Minibinder substitutions against chromophore lyase CpcS/CpeS 1

The site on chromophore lyase CpcS/CpeS 1 from Paulinella chromatophora posed a problem of mixed chemistry. Its strands presented aliphatic and aromatic side chains among serines and charged residues, so a binder had to cover nonpolar surface without leaving polar groups unpaired. The starting design was a helical minibinder of 65 residues. All structures here were predicted, and all outcomes were computed from their interfaces rather than measured.

Target sequence: MYGYPVTTVFPPVSIEDFLSLSIGHWISLRSQFKCSSIDDNWHSSERGDIKLALGPSDNSNTRNLAISMGSQYAMKLEFFLDGRLQSENCIIGTWQIWPDGSLELSYHDANGNEQCERIWFMKTNLRLRSTVAFNQDGTLRQASFCSEIRRVTKHKL

Starting binder: ISERAYRKLLEYRESDNPLVREWAKQALKEVEKGPDEDFVKGINELFEPGNSEIFLSKVEEVLRR

Predicted starting complex, target first:
Amino acid sequence: MYGYPVTTVFPPVSIEDFLSLSIGHWISLRSQFKCSSIDDNWHSSERGDIKLALGPSDNSNTRNLAISMGSQYAMKLEFFLDGRLQSENCIIGTWQIWPDGSLELSYHDANGNEQCERIWFMKTNLRLRSTVAFNQDGTLRQASFCSEIRRVTKHKL
Amino acid sequence: ISERAYRKLLEYRESDNPLVREWAKQALKEVEKGPDEDFVKGINELFEPGNSEIFLSKVEEVLRR
Repeated sequence: MYGYPVTTVFPPVSIEDFLSLSIGHWISLRSQFKCSSIDDNWHSSERGDIKLALGPSDNSNTRNLAISMGSQYAMKLEFFLDGRLQSENCIIGTWQIWPDGSLELSYHDANGNEQCERIWFMKTNLRLRSTVAFNQDGTLRQASFCSEIRRVTKHKL
Repeated sequence: ISERAYRKLLEYRESDNPLVREWAKQALKEVEKGPDEDFVKGINELFEPGNSEIFLSKVEEVLRR
């Protein structure tokens, strides 16, 4: 039975331990809200499935995270030990771990807009994620909040 | 699903905070689909005393920033 990453420390305090604990299949519940628009009723929610795996690294200065969502769309994030964050061979931003054990990602999305995510483990099998995106003038454009629950039973599709 | 968690989902569905409200609506929809052991366990754990206060604090922080 392969349900949990091997770690002896909680909450994780290094990027290596954080990513190791992240491995698995997660049930996600995500809500989002668009701010300062003509129609302030732009909000939604969704249930999804996220698969996280560590990829092999040919570079001792990186840790690679492979992310699959729902429709088997895959992406890879590369975490450099010096705090750089890379995707598709392009540095897209930075990461850091805060004293409370949360992981912060600060990066540009595909449209060039700045985003900031915070990820916390509330329990080994339960974590929270917030994401904020900013307008060019620095005001909040969009926010989302996600709870992620690790799937541990093998009879789930 | 525990009685505490279910009552909290019903309460949160009426929240003034749109992130909380929409999250709770989706959670209730998943509960109504039928028991999913992992999902139910996670929801029960989220609403254990102490955890739900942290959950709300984190959601409210998103909109304040």

Each design was made by substitution in the running best, initially the starting binder, and changes were carried forward only where stated.

1. Leucine 19 to alanine greatly reduced predicted binding. On binder helix 2, the leucine had rested against target Ser31 and Gln32, with a backbone hydrogen bond to Ser31. Alanine only grazed the surface, and binder Glu22 and Gln26 lost hydrogen bonds to target Ser45, suggesting that the larger side chain helped seat the helix.

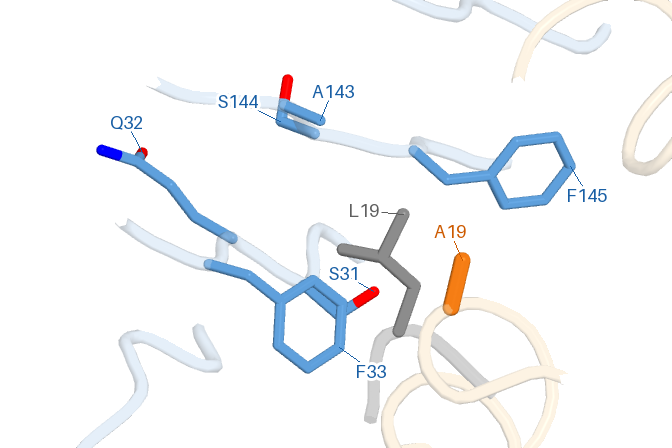
Leucine 19 to alanine, with the old side chain gray, the new one orange, and target residues including Ser31, Gln32 and Phe33 blue. Dashes in these pictures mark polar contacts in a single prediction; the discussion ignores those that don't recur across predictions.

2. Valine 62 to threonine underperformed in silico. Both residues met target Ser130 from helix 4, but binder Phe55 lost contact with target Leu128, and binder Lys58 lost its salt bridge to target Asp100. A hydroxyl in place of a methyl may have been costly to bury.

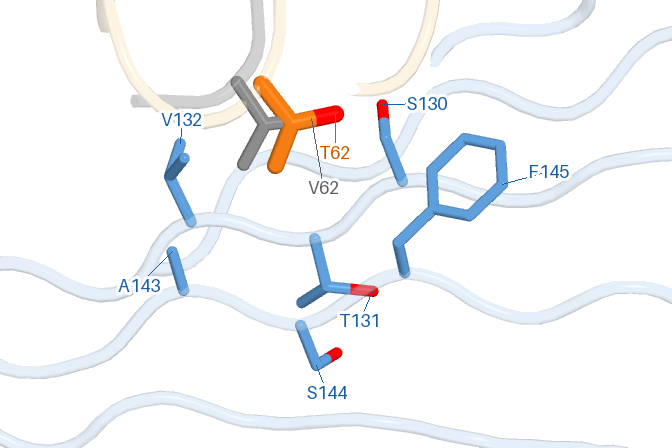
Valine 62 to threonine, with target Ser130, Val132 and Phe145.

3. Proline 18 to methionine left predicted binding essentially unchanged. Either side chain lay against target Phe33 from helix 2, so the longer one apparently added little. Elsewhere, binder Asp38 lost its salt bridge to target Arg151.

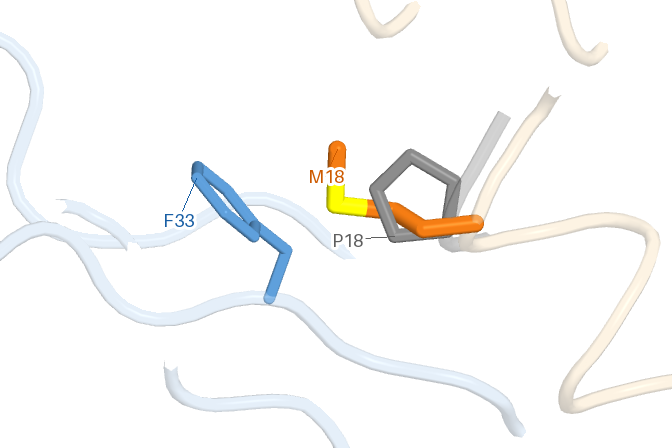
Proline 18 to methionine, beside target Phe33.

4. Glycine 42 to leucine was far inferior by the score. The glycine, on helix 3, had only brushed target Leu126 and Ile149. The substituted binder could not be placed reliably, so a lack of room for leucine was plausible but unconfirmed.

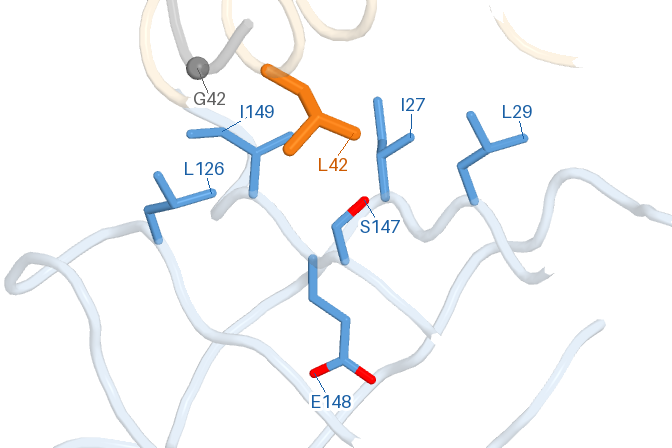
Glycine 42 to leucine, with target Leu126, Ser147 and Ile149.

5. Leucine 19 to glutamate sharply reduced predicted binding. No dependable model of the complex emerged. Where leucine had covered target Ser31 and Gln32, a carboxylate probably had to shed water without a compensating charge.

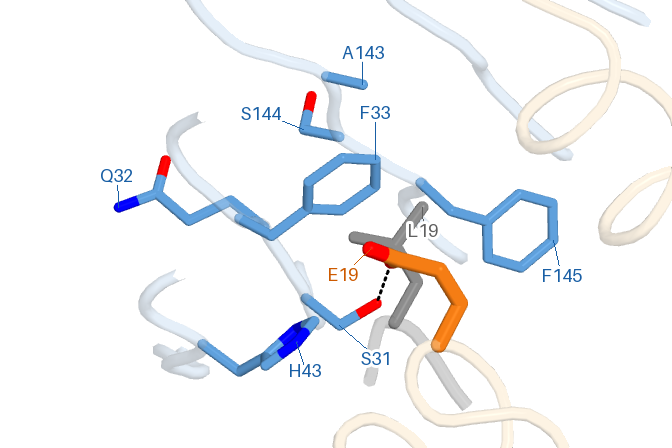
Leucine 19 to glutamate, with target Ser31, Gln32 and His43.

6. Valine 62 to methionine slightly improved predicted binding and became the running best. Methionine kept the contact with target Ser130 and reached Ala143, Ser144 and Phe145, while binder Glu61 gained a salt bridge to target Arg118. Wider coverage by a flexible, nonpolar chain may have supplied the small gain.

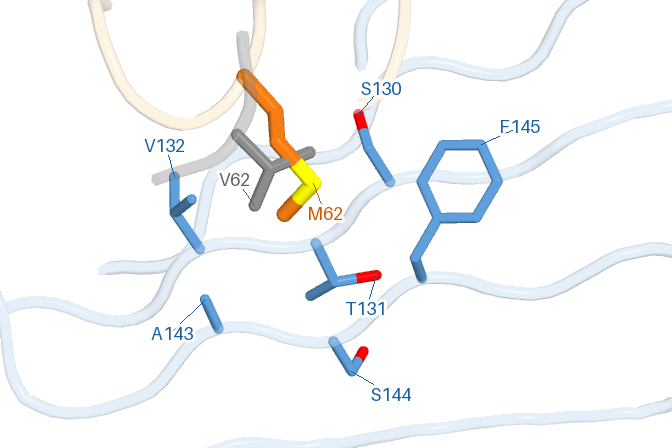
Valine 62 to methionine, with target Ser130, Ala143, Ser144 and Phe145.

7. Arginine 65 to leucine scored about level with the running best. The binder's last residue went from skimming target Val132 and Phe134 to resting against them. The lost salt bridge between binder Glu61 and target Arg118 may have helped cancel that nonpolar gain.

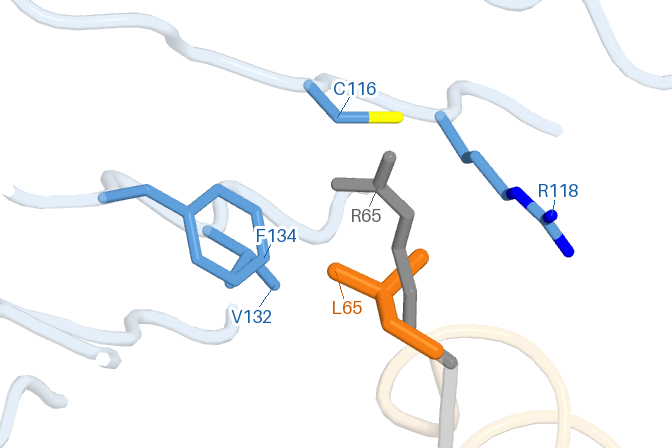
Arginine 65 to leucine, with target Arg118, Val132 and Phe134.

8. Tryptophan 23 to leucine underperformed severely in silico. From helix 2, tryptophan had covered target Leu29 and Ser147 and hydrogen-bonded to that serine. Leucine touched target Leu29, Arg30 and Ser31 but not Ser147. The indole's combination of a broad face and a hydrogen-bond donor likely suited this mixed patch.

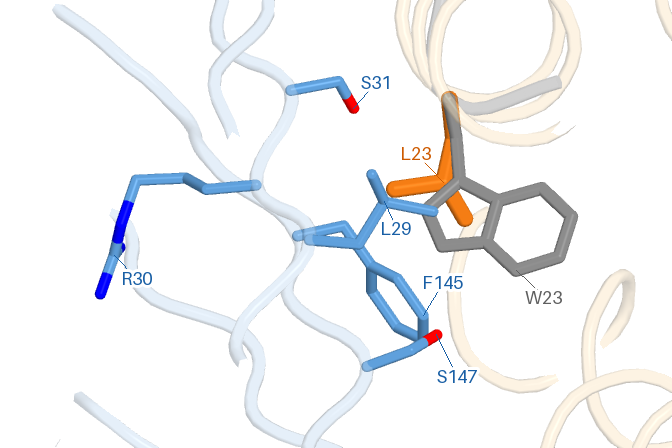
Tryptophan 23 to leucine, with target Leu29, Ser31 and Ser147.

9. Glutamine 26 to arginine, lysine 58 to arginine and methionine 62 to valine together left predicted binding about unchanged. Binder Arg26 hydrogen-bonded to the backbone of target Ser45 and added contact with target Arg47. Binder Arg58 preserved the salt bridge to target Asp100, while valine gave up methionine's extra reach. The individual effects could not be separated.

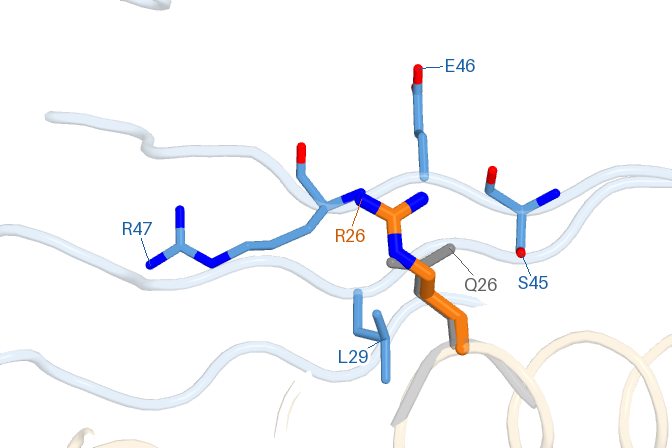
Glutamine 26 to arginine, with target Leu29, Ser45, Glu46 and Arg47.

10. Alanine 27 to isoleucine scored far below the running best. Neither residue made more than glancing contact with target Leu29, but binder Leu19 lost its hold on target Ser31 and Gln32, including the backbone hydrogen bond. The branched bulk may have shifted helix 2.

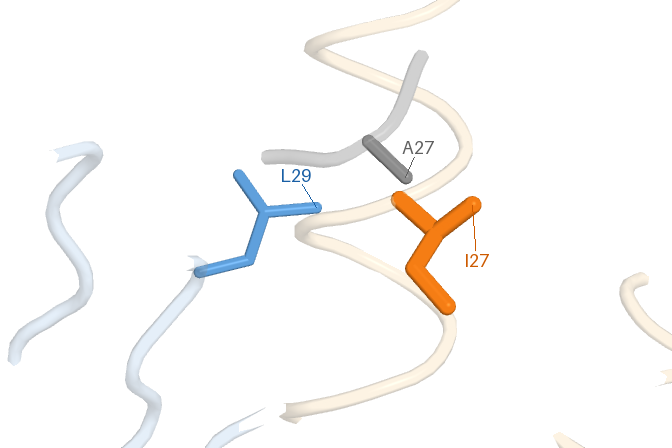
Alanine 27 to isoleucine, near target Leu29.

11. Arginine 65 to phenylalanine made no appreciable difference to predicted binding. The ring settled against target Val132, Leu140 and Ala143, whereas arginine had hardly engaged the surface. As with leucine, binder Glu61 parted from target Arg118 and binder Met62 from target Phe145, suggesting an even exchange of contacts.

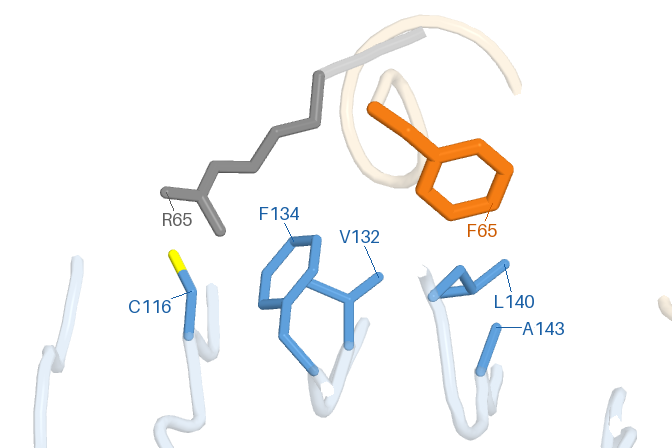
Arginine 65 to phenylalanine, with target Val132, Leu140 and Ala143.

12. Phenylalanine 55 to methionine roughly matched the running best in silico. Methionine kept the contacts from helix 4 to target Leu128 and Phe145, implying that nonpolar bulk mattered more here than aromaticity.

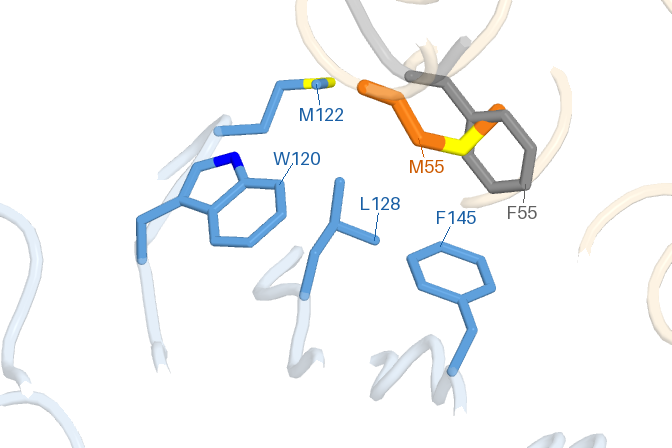
Phenylalanine 55 to methionine, with target Leu128 and Phe145.

13. Isoleucine 54 to arginine reduced predicted binding. Arginine still lay against target Trp120 and Met122, but brought a charge to side chains that probably favored a hydrocarbon neighbor. Farther away, binder Glu22 lost its hydrogen bonds to target His43 and Ser45.

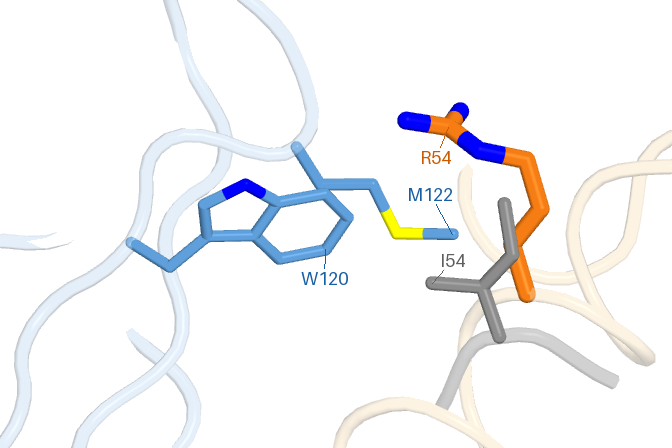
Isoleucine 54 to arginine, with target Trp120 and Met122.

14. Lysine 58 to phenylalanine was inferior by the score. The ring retained target Trp120 and Phe145 and spread onto Arg118, Leu128, Arg129 and Ser130, but the salt bridge to target Asp100 disappeared. Broader contact apparently did not repay the loss of that charge pair.

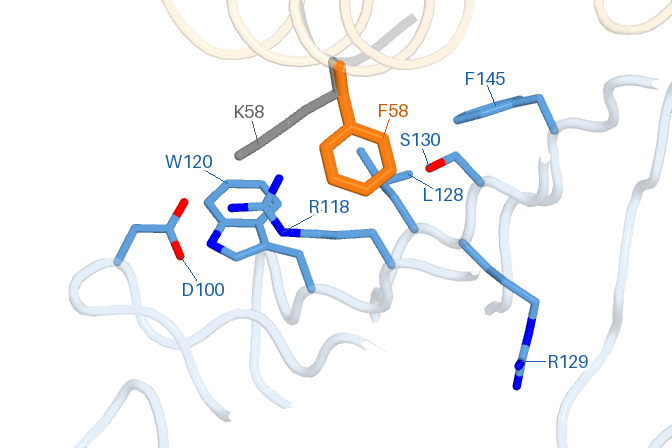
Lysine 58 to phenylalanine, with target Asp100, Trp120 and Phe145.

15. Valine 20 to leucine, glutamine 26 to arginine and methionine 62 to valine together improved predicted binding, and all were carried into the running best. Binder position 20 had no consistent target contact before or after. Arginine kept glutamine's contacts with target Leu29, Ser45 and Glu46 and bonded to the Ser45 backbone, while valine retained only target Ser130. This design differed from design 9 only in having Leu20 and Lys58, so either or both could have made the difference, for reasons the contacts left unclear.

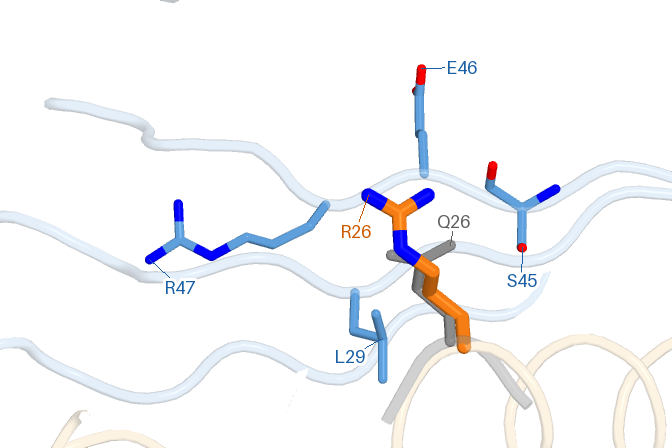
Glutamine 26 to arginine, shown with target Leu29, Ser45 and Glu46.

16. Isoleucine 1 to methionine outperformed the running best in silico and replaced it. Neither residue made lasting contact with the target from the binder's N-terminal loop, so the contacts offered no explanation.

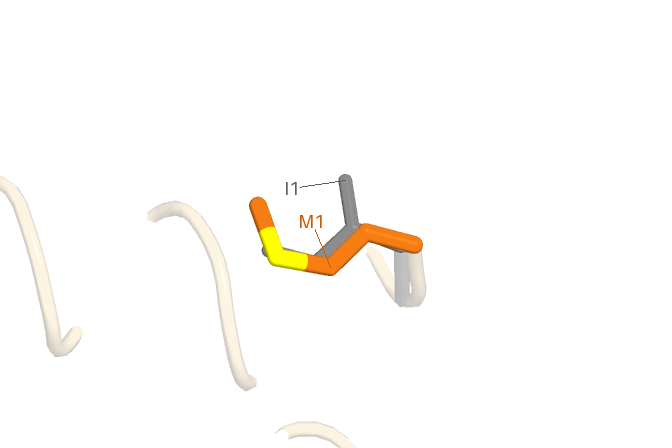
Isoleucine 1 to methionine, with no target residue close enough to draw.

17. Leucine 19 to serine, arginine 26 to isoleucine and lysine 58 to methionine together reduced predicted binding. Serine gained a hydrogen bond to target His43 but gave up target Gln32, Phe33, Ala143 and Ser144. Isoleucine lost the hydrogen bond to target Ser45, and methionine the salt bridge to target Asp100. Binder Trp23 also lost its bond to target Ser147. Any of these losses could have contributed.

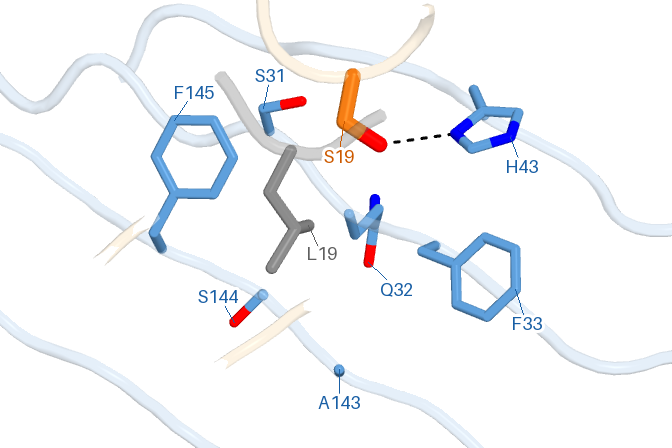
Leucine 19 to serine, with target Ser31, His43 and Phe145.

18. Phenylalanine 55 to tyrosine underperformed in silico. The ring still met target Leu128 and Phe145, but binder Lys58 lost its salt bridge to target Asp100. Since methionine had been tolerated, the likely liability was a hydroxyl on this nonpolar patch.

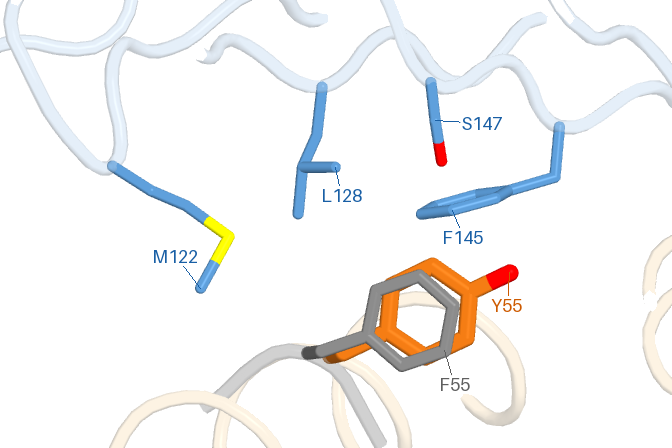
Phenylalanine 55 to tyrosine, with target Met122, Leu128 and Phe145.

Design 16 was the best overall, far superior to the start by the score and with a confidently predicted interface. It carried isoleucine 1 to methionine, valine 20 to leucine and glutamine 26 to arginine, with position 62 back at valine.

Final binder: MSERAYRKLLEYRESDNPLLREWAKRALKEVEKGPDEDFVKGINELFEPGNSEIFLSKVEEVLRR

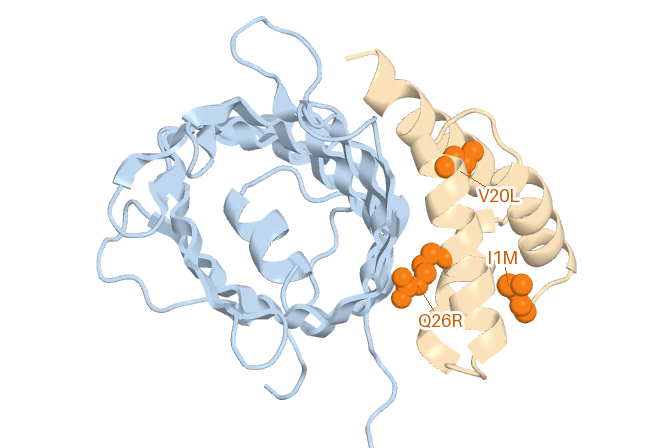
The final complex, with the target pale blue, the binder pale orange and side chains differing from the start as orange spheres.

The predictions favored a binder whose helix 2 set a sizeable nonpolar residue, Leu19, beside target Gln32 and Phe33, and Trp23 across target Leu29 and Ser147. Glutamine or arginine at binder position 26 supplied a hydrogen bond to target Ser45. On helix 4, they favored isoleucine at 54 against target Met122, phenylalanine or methionine at 55 against target Leu128 and Phe145, a positive charge at 58 for target Asp100, and valine or methionine at 62. Binder Glu30, Asp36 and Asp38 paired with target Arg47 or Arg151, and binder Phe39 and Ile43 covered target Ile149, although none was varied.

The predictions disfavored smaller side chains at binder positions 19 and 23, bulk in place of Ala27 or Gly42, charge at 19 or 54, and hydroxyls at 55 or 62. Extra nonpolar contact at 65 brought no computed benefit. The designs they favored most preserved the central contacts and included substitutions away from the interface.